# Changes to a minibinder against a staphylococcal DUF1798 protein

The target is a DUF1798 domain-containing protein from Staphylococcus, and the sequence used may cover only one domain of it.

Target sequence: MDTMLINDLINELHTIEDRYNIVKNSETNYDFYEVVYPYSQAIDTKLENLIKLKPQIIQLSYMNANKFDLLIKSYKELSVDCHFYRTSKKLFNEKLKAVNYDLNYIYQTIEG

The binder is a helical miniprotein of 76 residues.

Starting design: SRRAERAREEVRTLLRIWRLSPVARGEVPKTLRSMLREALGRGDDEVIAAMLDEAEREPDAEARKAFLRVFDEVLS

Modelled complex:
């Protein structure tokens, strides 16, 4: 199984976190059409490839269909919400940590 | 056509973001309006029809109504 996709998604969380930090420090949203829209589209494409692995991923001990669907939904939410000042810092960071944890679990378990 | 298919994908992407993110919802109609006005300025009836058809197919009634209002505003 190709883990390069999962590692790519883990690394992309750094971009998501960096964009959010910029937004909170500048109190200025990213441009929706020039930045948010194409980024969200690119992330959706990567996630469709991860969804193809769902049958294998939900067989892992600490995964199931509901947790996987939440992971996908949460990642999509982060990819948009990181661009807006009104996004709650507490809720954003909690979601970011949860997504990072789940992806690292999947990566380590498939690797190992 | 490739233009029409791309236009459908763009409307689908905007619908996903609208449903997904309350904080982004204000921006989505503005982007749709811009895309529609650009197609109208080119006289690209095929793209306009594709965009409208995609919005009409949206199963979420709130999203569908919000998007169709943009078409009403621009095309009337």
């Amino acid at each position: 199984m190709d883990t390069m996709l999962i590692n790519d998604l883990i690394n992309e969380l750094h971009t998501i976190e960096d964009r959010y930090n910029i937004v909170k420090n500048s109190e200025t949203n990213y441009d929706f059409y020039e930045v948010v829209y194409p980024y969200s589209q690119a992330i959706d494409t990567k996630l469709e490839n991860l969804i193809k692995l769902k049958p294998q991923i939900i067989q892992l001990s600490y995964m199931n269909a509901n947790k996987f669907d939440l992971l996908i939904k949460s990642y999509k939410e982060l990819s948009v919400d990181c661009h807006f000042y009104r996004t709650s810092k507490k809720l954003f960071n909690e979601k970011l940590k949860a997504v990072n944890y789940d992806l690292n679990y999947i990566y380590q378990t498939i690797e190992g | 056509s490739r233009r029409a298919e791309r236009a459908r994908e763009e409307v689908r992407t905007l619908l996903r973001i609208w449903r997904l993110s309350p904080v982004a919802r204000g921006e989505v109609p503005k982007t749709l309006r811009s895309m529609l006005r650009e197609a109208l300025g080119r006289g690209d009836d095929e793209v306009i029809a594709a965009m409208l058809d995609e919005a009409e197919r949206e199963p979420d009634a709130e999203a569908r109504k919000a998007f169709l209002r943009v078409f009403d505003e621009v095309l009337s």

The target site comprises two helical stretches, one bearing Y37, S40, Q41 and D44 and the other K73, K76, E77, V80 and D81, together with loop residues F32, Y33, F84, R86 and T87. The binder meets it with helices 1 and 2 and the loop between them. All structures and outcomes described here are computed, and none has been checked by experiment. Each mutant is built on the running best, initially the starting design, and compared with it.

## Mutant 1: D72R

D72R reverses a charge on binder helix 4, where the aspartate has no stable contact with the target. Predicted affinity is essentially unchanged. The arginine also stays clear of the target, which probably explains the indifference, although binder M35 loses contact with target Y37. The change is not kept.

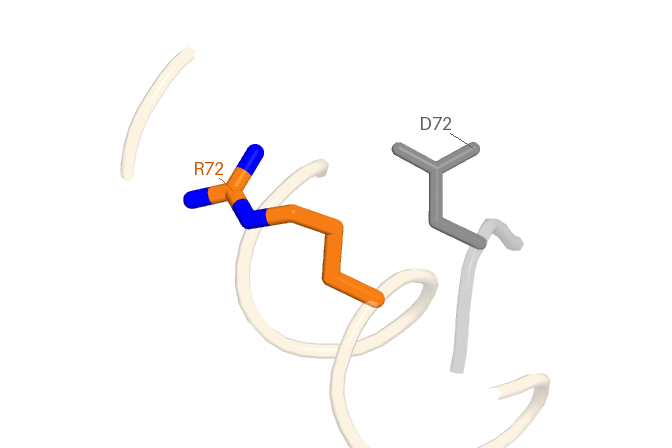
D72R, with the old side chain gray and the new one orange; target residues, blue in these close-ups, are too distant to be drawn here. Only one of the repeated predictions is pictured each time, with dashes for its possible hydrogen bonds; the discussion ignores those that don't recur across predictions.

## Mutant 2: R16Y+L20Y+V23F

Aromatic rings replace binder R16, which forms a salt bridge with target D44; L20, which lies against target K76 and E77; and V23, which rests on target F84. The modelled interface deteriorates, and the starting design stays.

Y16 meets target S40, D44, K76 and V80 and hydrogen bonds to S79. Y20 adds target K73, while F23 spreads over target D81, F84, R86 and T87. The wider contact may fail to repay the lost salt bridge, but the changes cannot be judged separately.

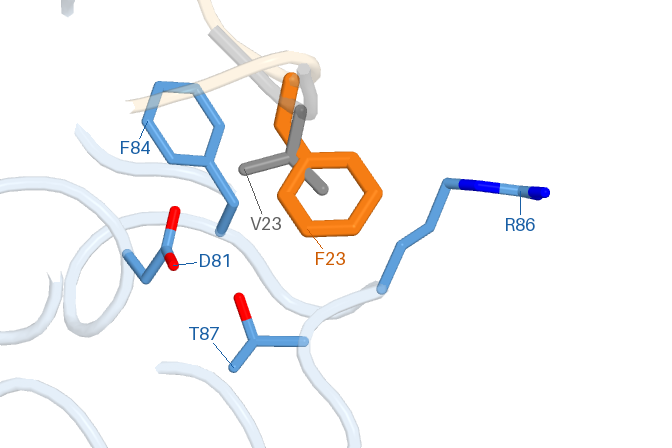
V23F with target D81, F84, R86 and T87.

## Mutant 3: L14Q+L20I+V28E

Polar side chains replace binder L14, which touches target F32 and Y37, and V28, which also touches F32. Isoleucine replaces L20 beside target K76 and E77. The combination is predicted to impair binding severely and is discarded. No reliable bound arrangement emerges. One plausible cause is that an amide and a carboxylate are costly to strip of water against the nonpolar ring of F32.

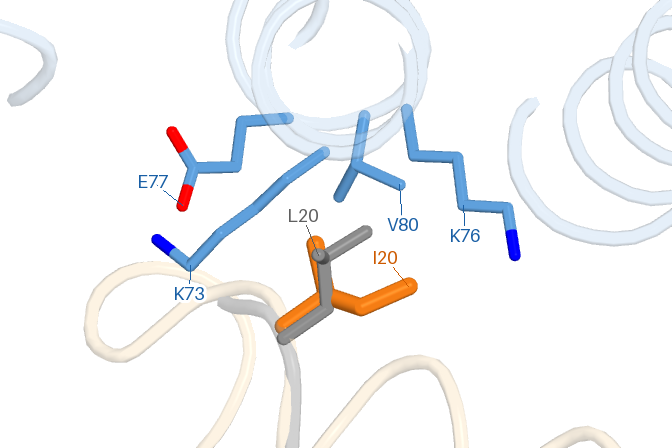
L20I with target K73, K76, E77 and V80.

## Mutant 4: E27D

E27D shortens an acidic side chain on binder helix 2 that lies against target F32. The mutant is about level by the score and is not adopted. D27 still reaches F32, suggesting that the extra length of glutamate is dispensable. Binder M35 no longer touches target Y37.

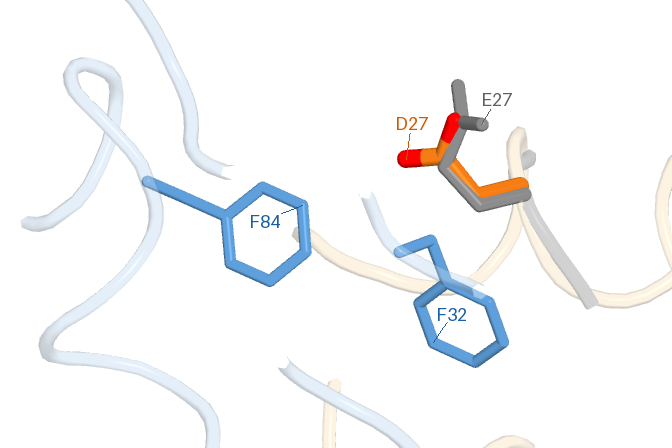
E27D with target F32 and F84.

## Mutant 5: E27V

The same glutamate, next to target F32, becomes a nonpolar valine. Predicted affinity stays about the same, so E27 remains. V27 touches both target F32 and F84, while binder M35 parts from target Y37. Position 27 apparently has little need of its charge.

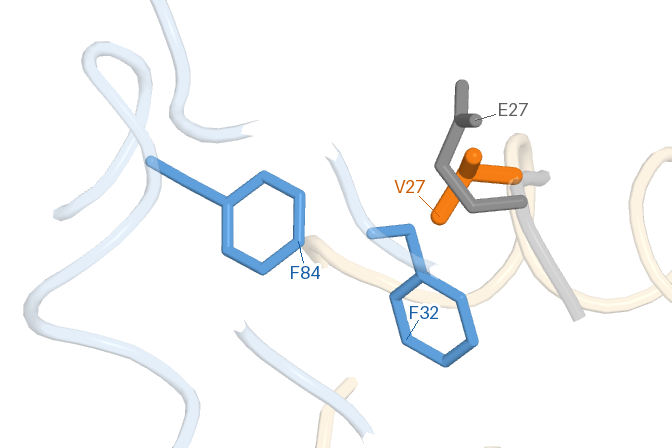
E27V with target F32 and F84.

## Mutant 6: L14I+L20V+M35K

Beta-branched residues replace binder L14, against target F32 and Y37, and L20, against target K76 and E77. Lysine replaces M35, which touches target Y33 and Y37. Predicted affinity is much lower, and the changes are dropped. The binder's placement is too uncertain to assign contacts. Branching near the backbone suits helices less well than leucine does, and the lysine puts a charge on an aromatic surface; either could contribute.

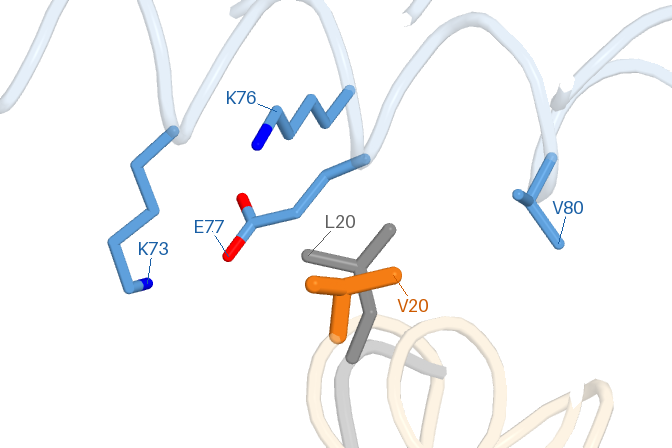
L20V with target K73, K76, E77 and V80.

## Mutant 7: V23E

V23E places an acid at the start of binder helix 2, where valine rests on target F84. This is predicted to impair binding, and valine is retained. E23 touches target F84 and R86 but forms no salt bridge with the arginine, and binder M35 loses target Y37. The carboxylate probably gives up some hydration beside the ring without a compensating ion pair.

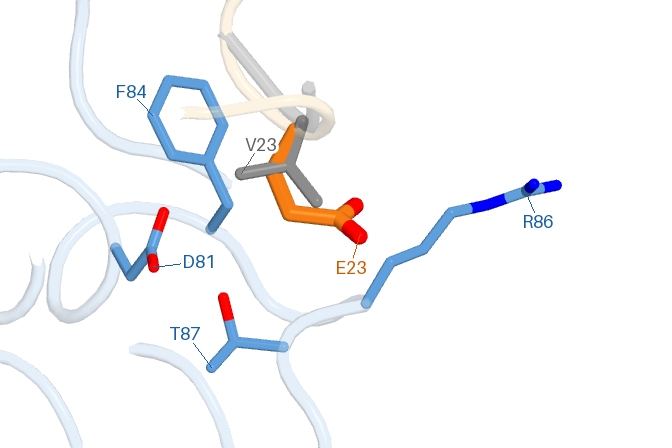
V23E with target D81, F84, R86 and T87.

## Mutant 8: L20K+V28W+M35I

These changes affect binder L20, beside target K76 and E77; V28, on target F32; and M35, on target Y33 and Y37. The mutant is far inferior by the score and is set aside. It cannot be placed on the target with confidence, so explanations are tentative: lysine may be repelled by target K76, and tryptophan may be too bulky for the space next to F32.

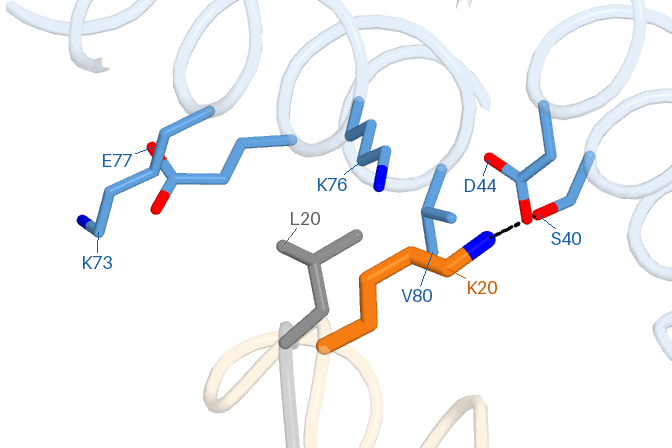
L20K with target S40, D44, K73, K76, E77 and V80.

## Mutant 9: M35L

Leucine replaces the flexible methionine on binder helix 2 that contacts target Y33 and Y37. The modelled interface improves, and this mutant becomes the running best.

L35 only grazes Y33, while binder R16 gains a hydrogen bond to target S40. Since direct contact at position 35 shrinks, the benefit is probably indirect. Leucine favors helices and has fewer conformations than methionine, so it may help settle the binding face.

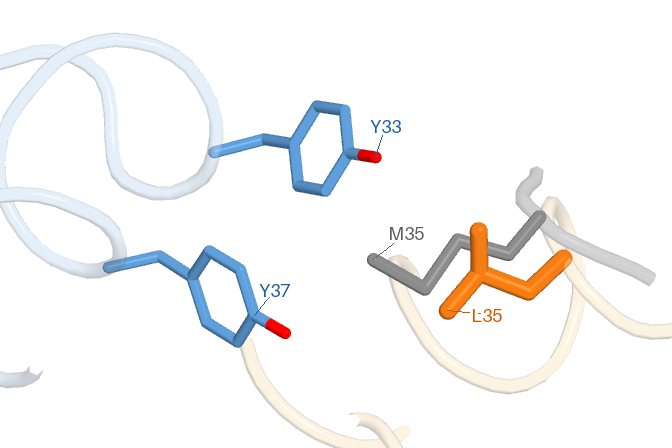
M35L with target Y33 and Y37.

## Mutant 10: E10Q+S21A+E27D

Binder E10, which brushes target Y33 and Y37, becomes an amide, and E27, on target F32, is shortened. Alanine replaces loop residue S21, which touches target V80 and hydrogen bonds to D81. Predicted affinity is lower, leaving the M35L design in place.

Q10 only skims Y37, and D27 keeps F32. A21 retains V80 but loses the bond to D81, from which binder V23 also withdraws. Because E27D alone is neutral in the starting design, the missing hydroxyl is a likely cause, though E10Q may share in the loss.

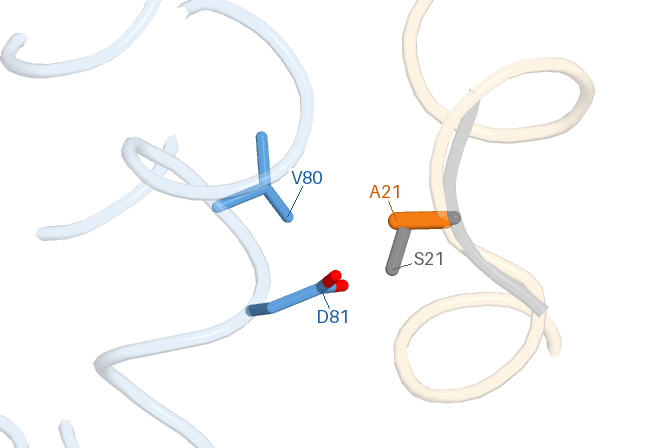
S21A with target V80 and D81.

## Mutant 11: R16K+L20Y+S21T

Lysine replaces binder R16, which bonds to target S40 and D44. Tyrosine replaces L20, against target K76 and E77, and threonine replaces S21, at target V80 and D81. The modelled interface deteriorates sharply, and nothing is carried forward. No dependable complex is obtained. Y20 allows a defined complex in mutant 2, so the shorter reach of lysine or the added methyl of threonine may compound its effect here.

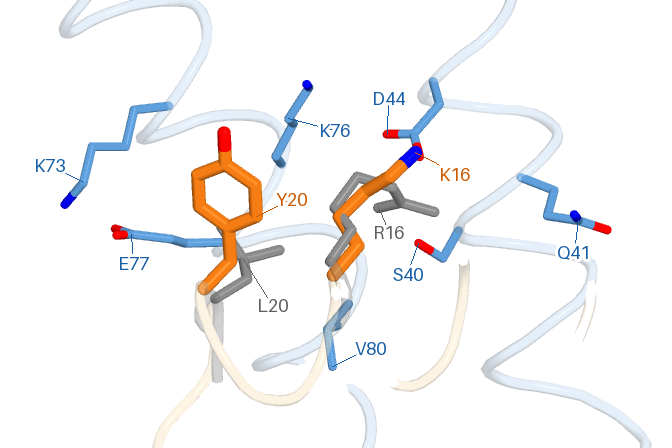
L20Y and R16K with target S40, Q41, D44, K73, K76, E77 and V80.

## Mutant 12: S34R

S34R puts a long cationic side chain on binder helix 2, where serine has no lasting target contact. Predicted binding hardly moves, and the change is not kept. R34 lies against target Y33 and forms a salt bridge with target E34. However, binder I17 loses target Y37, binder V28 loses target F32, and binder R16 approaches the like charge of target K76. The gains and losses may cancel.

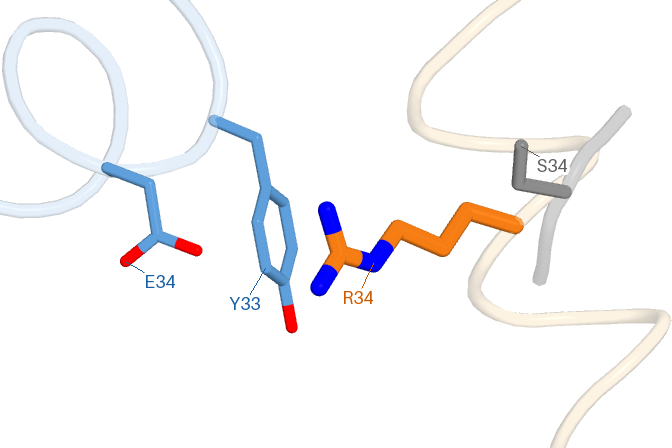
Binder S34R with target Y33 and E34.

## Mutant 13: T13N+V23Y+E27L

Asparagine replaces binder T13, which touches target Y37 and hydrogen bonds to Q41. Tyrosine replaces V23, now against target D81, F84 and R86, and leucine replaces E27, on target F32. By the score, the mutant is comparable to the running best, which stands.

N13 preserves the threonine's interactions, Y23 adds target T87, and L27 adds target F84. Binder E10 gains a hydrogen bond to target Y37 and binder A24 reaches target F32, but binder R16 loses its bond to target S40. These positions seem to accept compatible side chains without net profit from the extra contact.

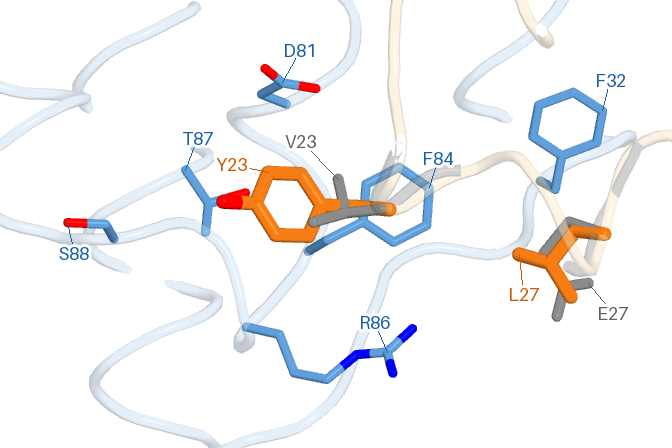
V23Y and E27L with target F32, D81, F84, R86, T87 and S88.

## Mutant 14: R16Y+L20Y+A24L

Tyrosines replace binder R16, the partner of target S40 and D44, and L20, beside target K76 and E77. Leucine replaces the small A24, which sits against target F84. Predicted affinity is far lower, and the mutant is rejected. Its position on the target is unresolved. The same tyrosines accompany a milder loss in mutant 2, so crowding of F84 by L24 may add to the cost of removing the salt bridge, although the designs also differ elsewhere.

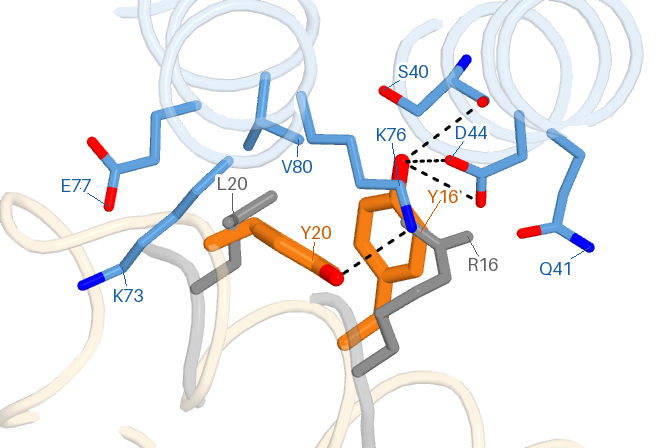
R16Y and L20Y with target S40, Q41, D44, K73, K76, E77 and V80.

## Mutant 15: V11L

V11L enlarges a residue on binder helix 1 that makes no consistent target contact. The modelled interface is effectively unaltered, and valine stays. L11 does not engage the target either, which probably accounts for the neutral result.

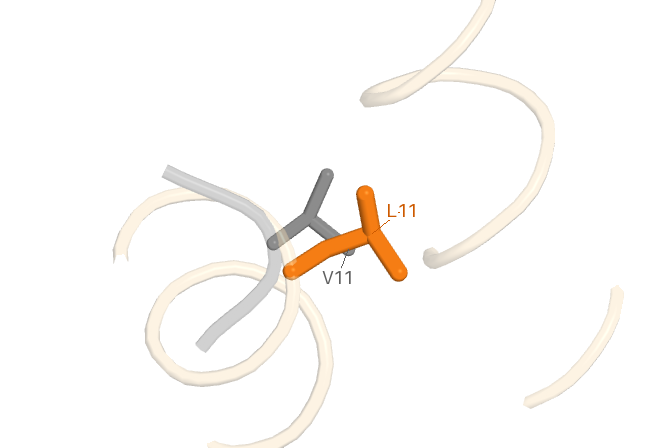
V11L, with no target residue near enough to be drawn.

## Mutant 16: D72R

The helix 4 charge reversal is now made in the M35L design, where binder D72 still lies away from the target. Predicted affinity is again about equal, and the change is left out. R72 finds no target partner, consistent with a position that has little bearing on the interface.

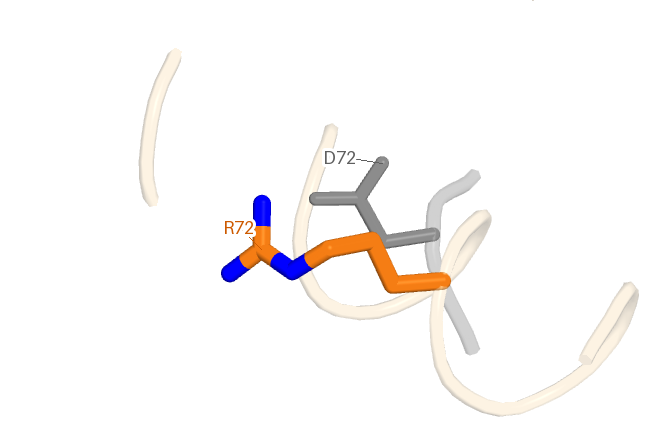
D72R, with no target residue close enough to appear.

## Mutant 17: E10I+T13E+L20K

Along binder helix 1, isoleucine replaces E10, in slight contact with target Y33 and Y37. Glutamate replaces T13, which touches target Y37 and bonds to Q41, and lysine replaces L20, against target K76 and E77. Together they are predicted to impair binding greatly, and none is retained.

No trustworthy binding geometry is found. E13 might be repelled by target D44, and K20 by target K76. L20K also occurs in mutant 8, with a similar result, but is never tested alone.

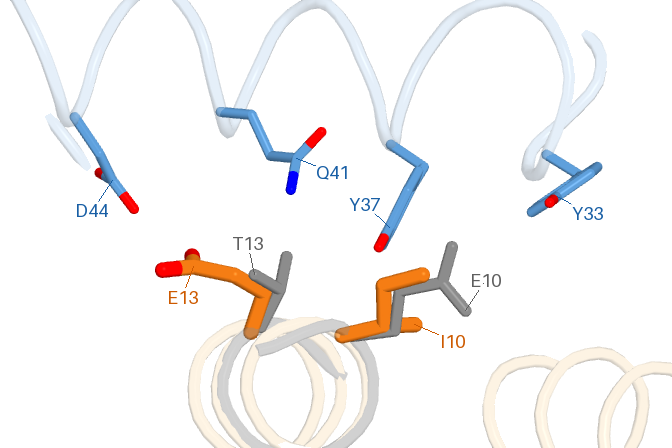
E10I and T13E, laid onto the earlier design's pose, with target Y33, Y37, Q41 and D44.

## Mutant 18: P29L+E38R+K65R

P29L and E38R lie on binder helix 2 and K65R on helix 4; none of the original residues holds a steady contact with the target. Predicted affinity is much higher, and the mutant becomes the running best.

The new side chains also lack steady target contacts, and binder V23 loses target D81, so the contacts do not explain the gain. Replacing a proline within a helix restores a backbone amide hydrogen and might stabilize helix 2. E38R makes the binder more positive, which might suit the target's acidic residues. No single change can be credited.

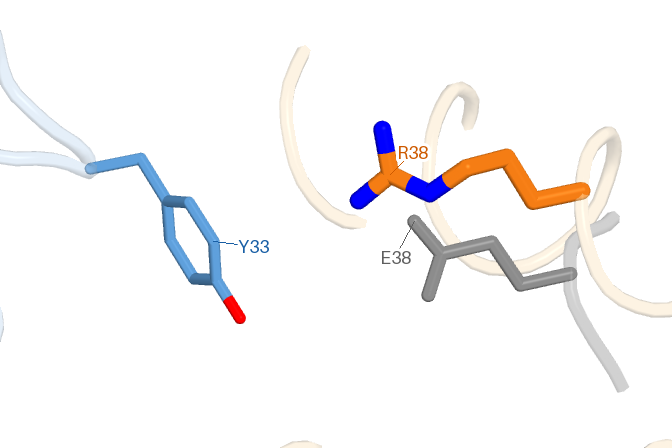
E38R with target Y33.

## Mutant 19: T13L

Leucine replaces binder T13, which lies against target Y37 and Q41 and hydrogen bonds to the latter. The modelled interface deteriorates greatly, so threonine is kept.

L13 touches the same residues but cannot form the hydrogen bond. Binder E10 also loses a hydrogen bond to target Y33, and binder I17 loses contact with target Y37. As asparagine preserves the Q41 bond in the neutral mutant 13, this position probably needs a compact polar side chain.

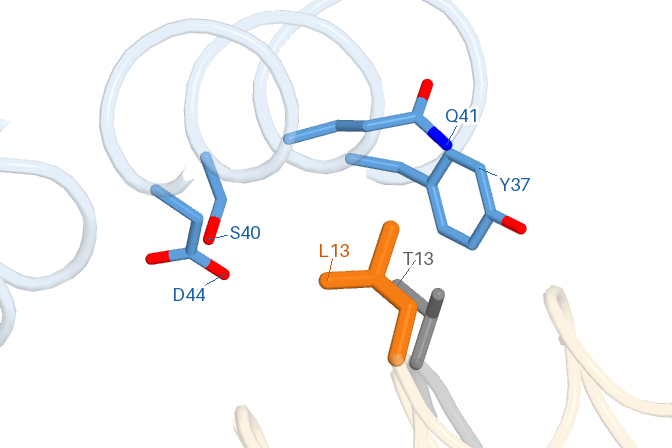
T13L with target Y37, S40, Q41 and D44.

## The resulting design and what the target favors

The best design overall is mutant 18, which carries P29L+M35L+E38R+K65R relative to the start. It is far superior to the starting design by the score, and its interface is predicted with confidence.

Final design: SRRAERAREEVRTLLRIWRLSPVARGEVLKTLRSLLRRALGRGDDEVIAAMLDEAEREPDAEARRAFLRVFDEVLS

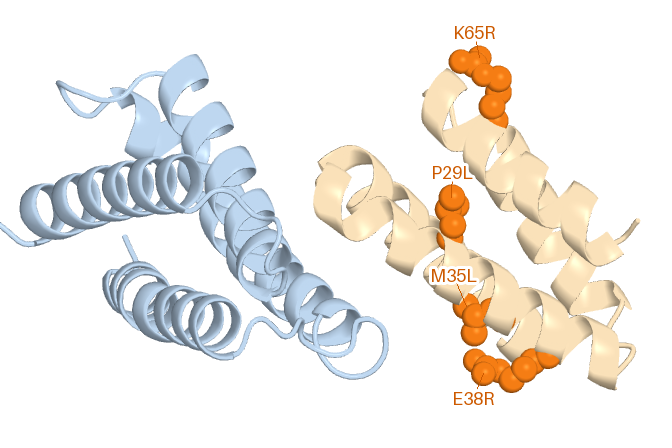
The whole final complex, with the target pale blue, the binder pale orange and the side chains that differ from the start as orange spheres.

The predictions favor a nonpolar center flanked by specific polar bonds. Binder L14 and I17 cover target F32 and Y37, with I17 also reaching S40 and V80. Binder L20 lies across target K76, E77 and V80. On helix 2, binder V23 and A24 meet target F84, while binder E27, V28 and T31 surround target F32. The polar links join binder T13 to target Q41, R16 to target D44, S21 to target D81, and E10 to target Y33.

This pattern suggests a small neutral hydrogen-bonding residue at binder position 13, arginine at 16, serine at 21, a small residue at 24, and aliphatic side chains at 14, 17, 20 and 28. Much of that is inferred from combined changes, and position 17 is never varied. Position 27 accepts acidic or aliphatic residues, and leucine is preferred to methionine at 35.

The predictions disfavor leucine at 13, glutamate at 23, and every tested combination that replaces L20. Added contact does not by itself raise predicted affinity. Both gains come from positions with little or no target contact in the resulting designs, so the predictions favor preserving the central contacts while refining the helices that support them.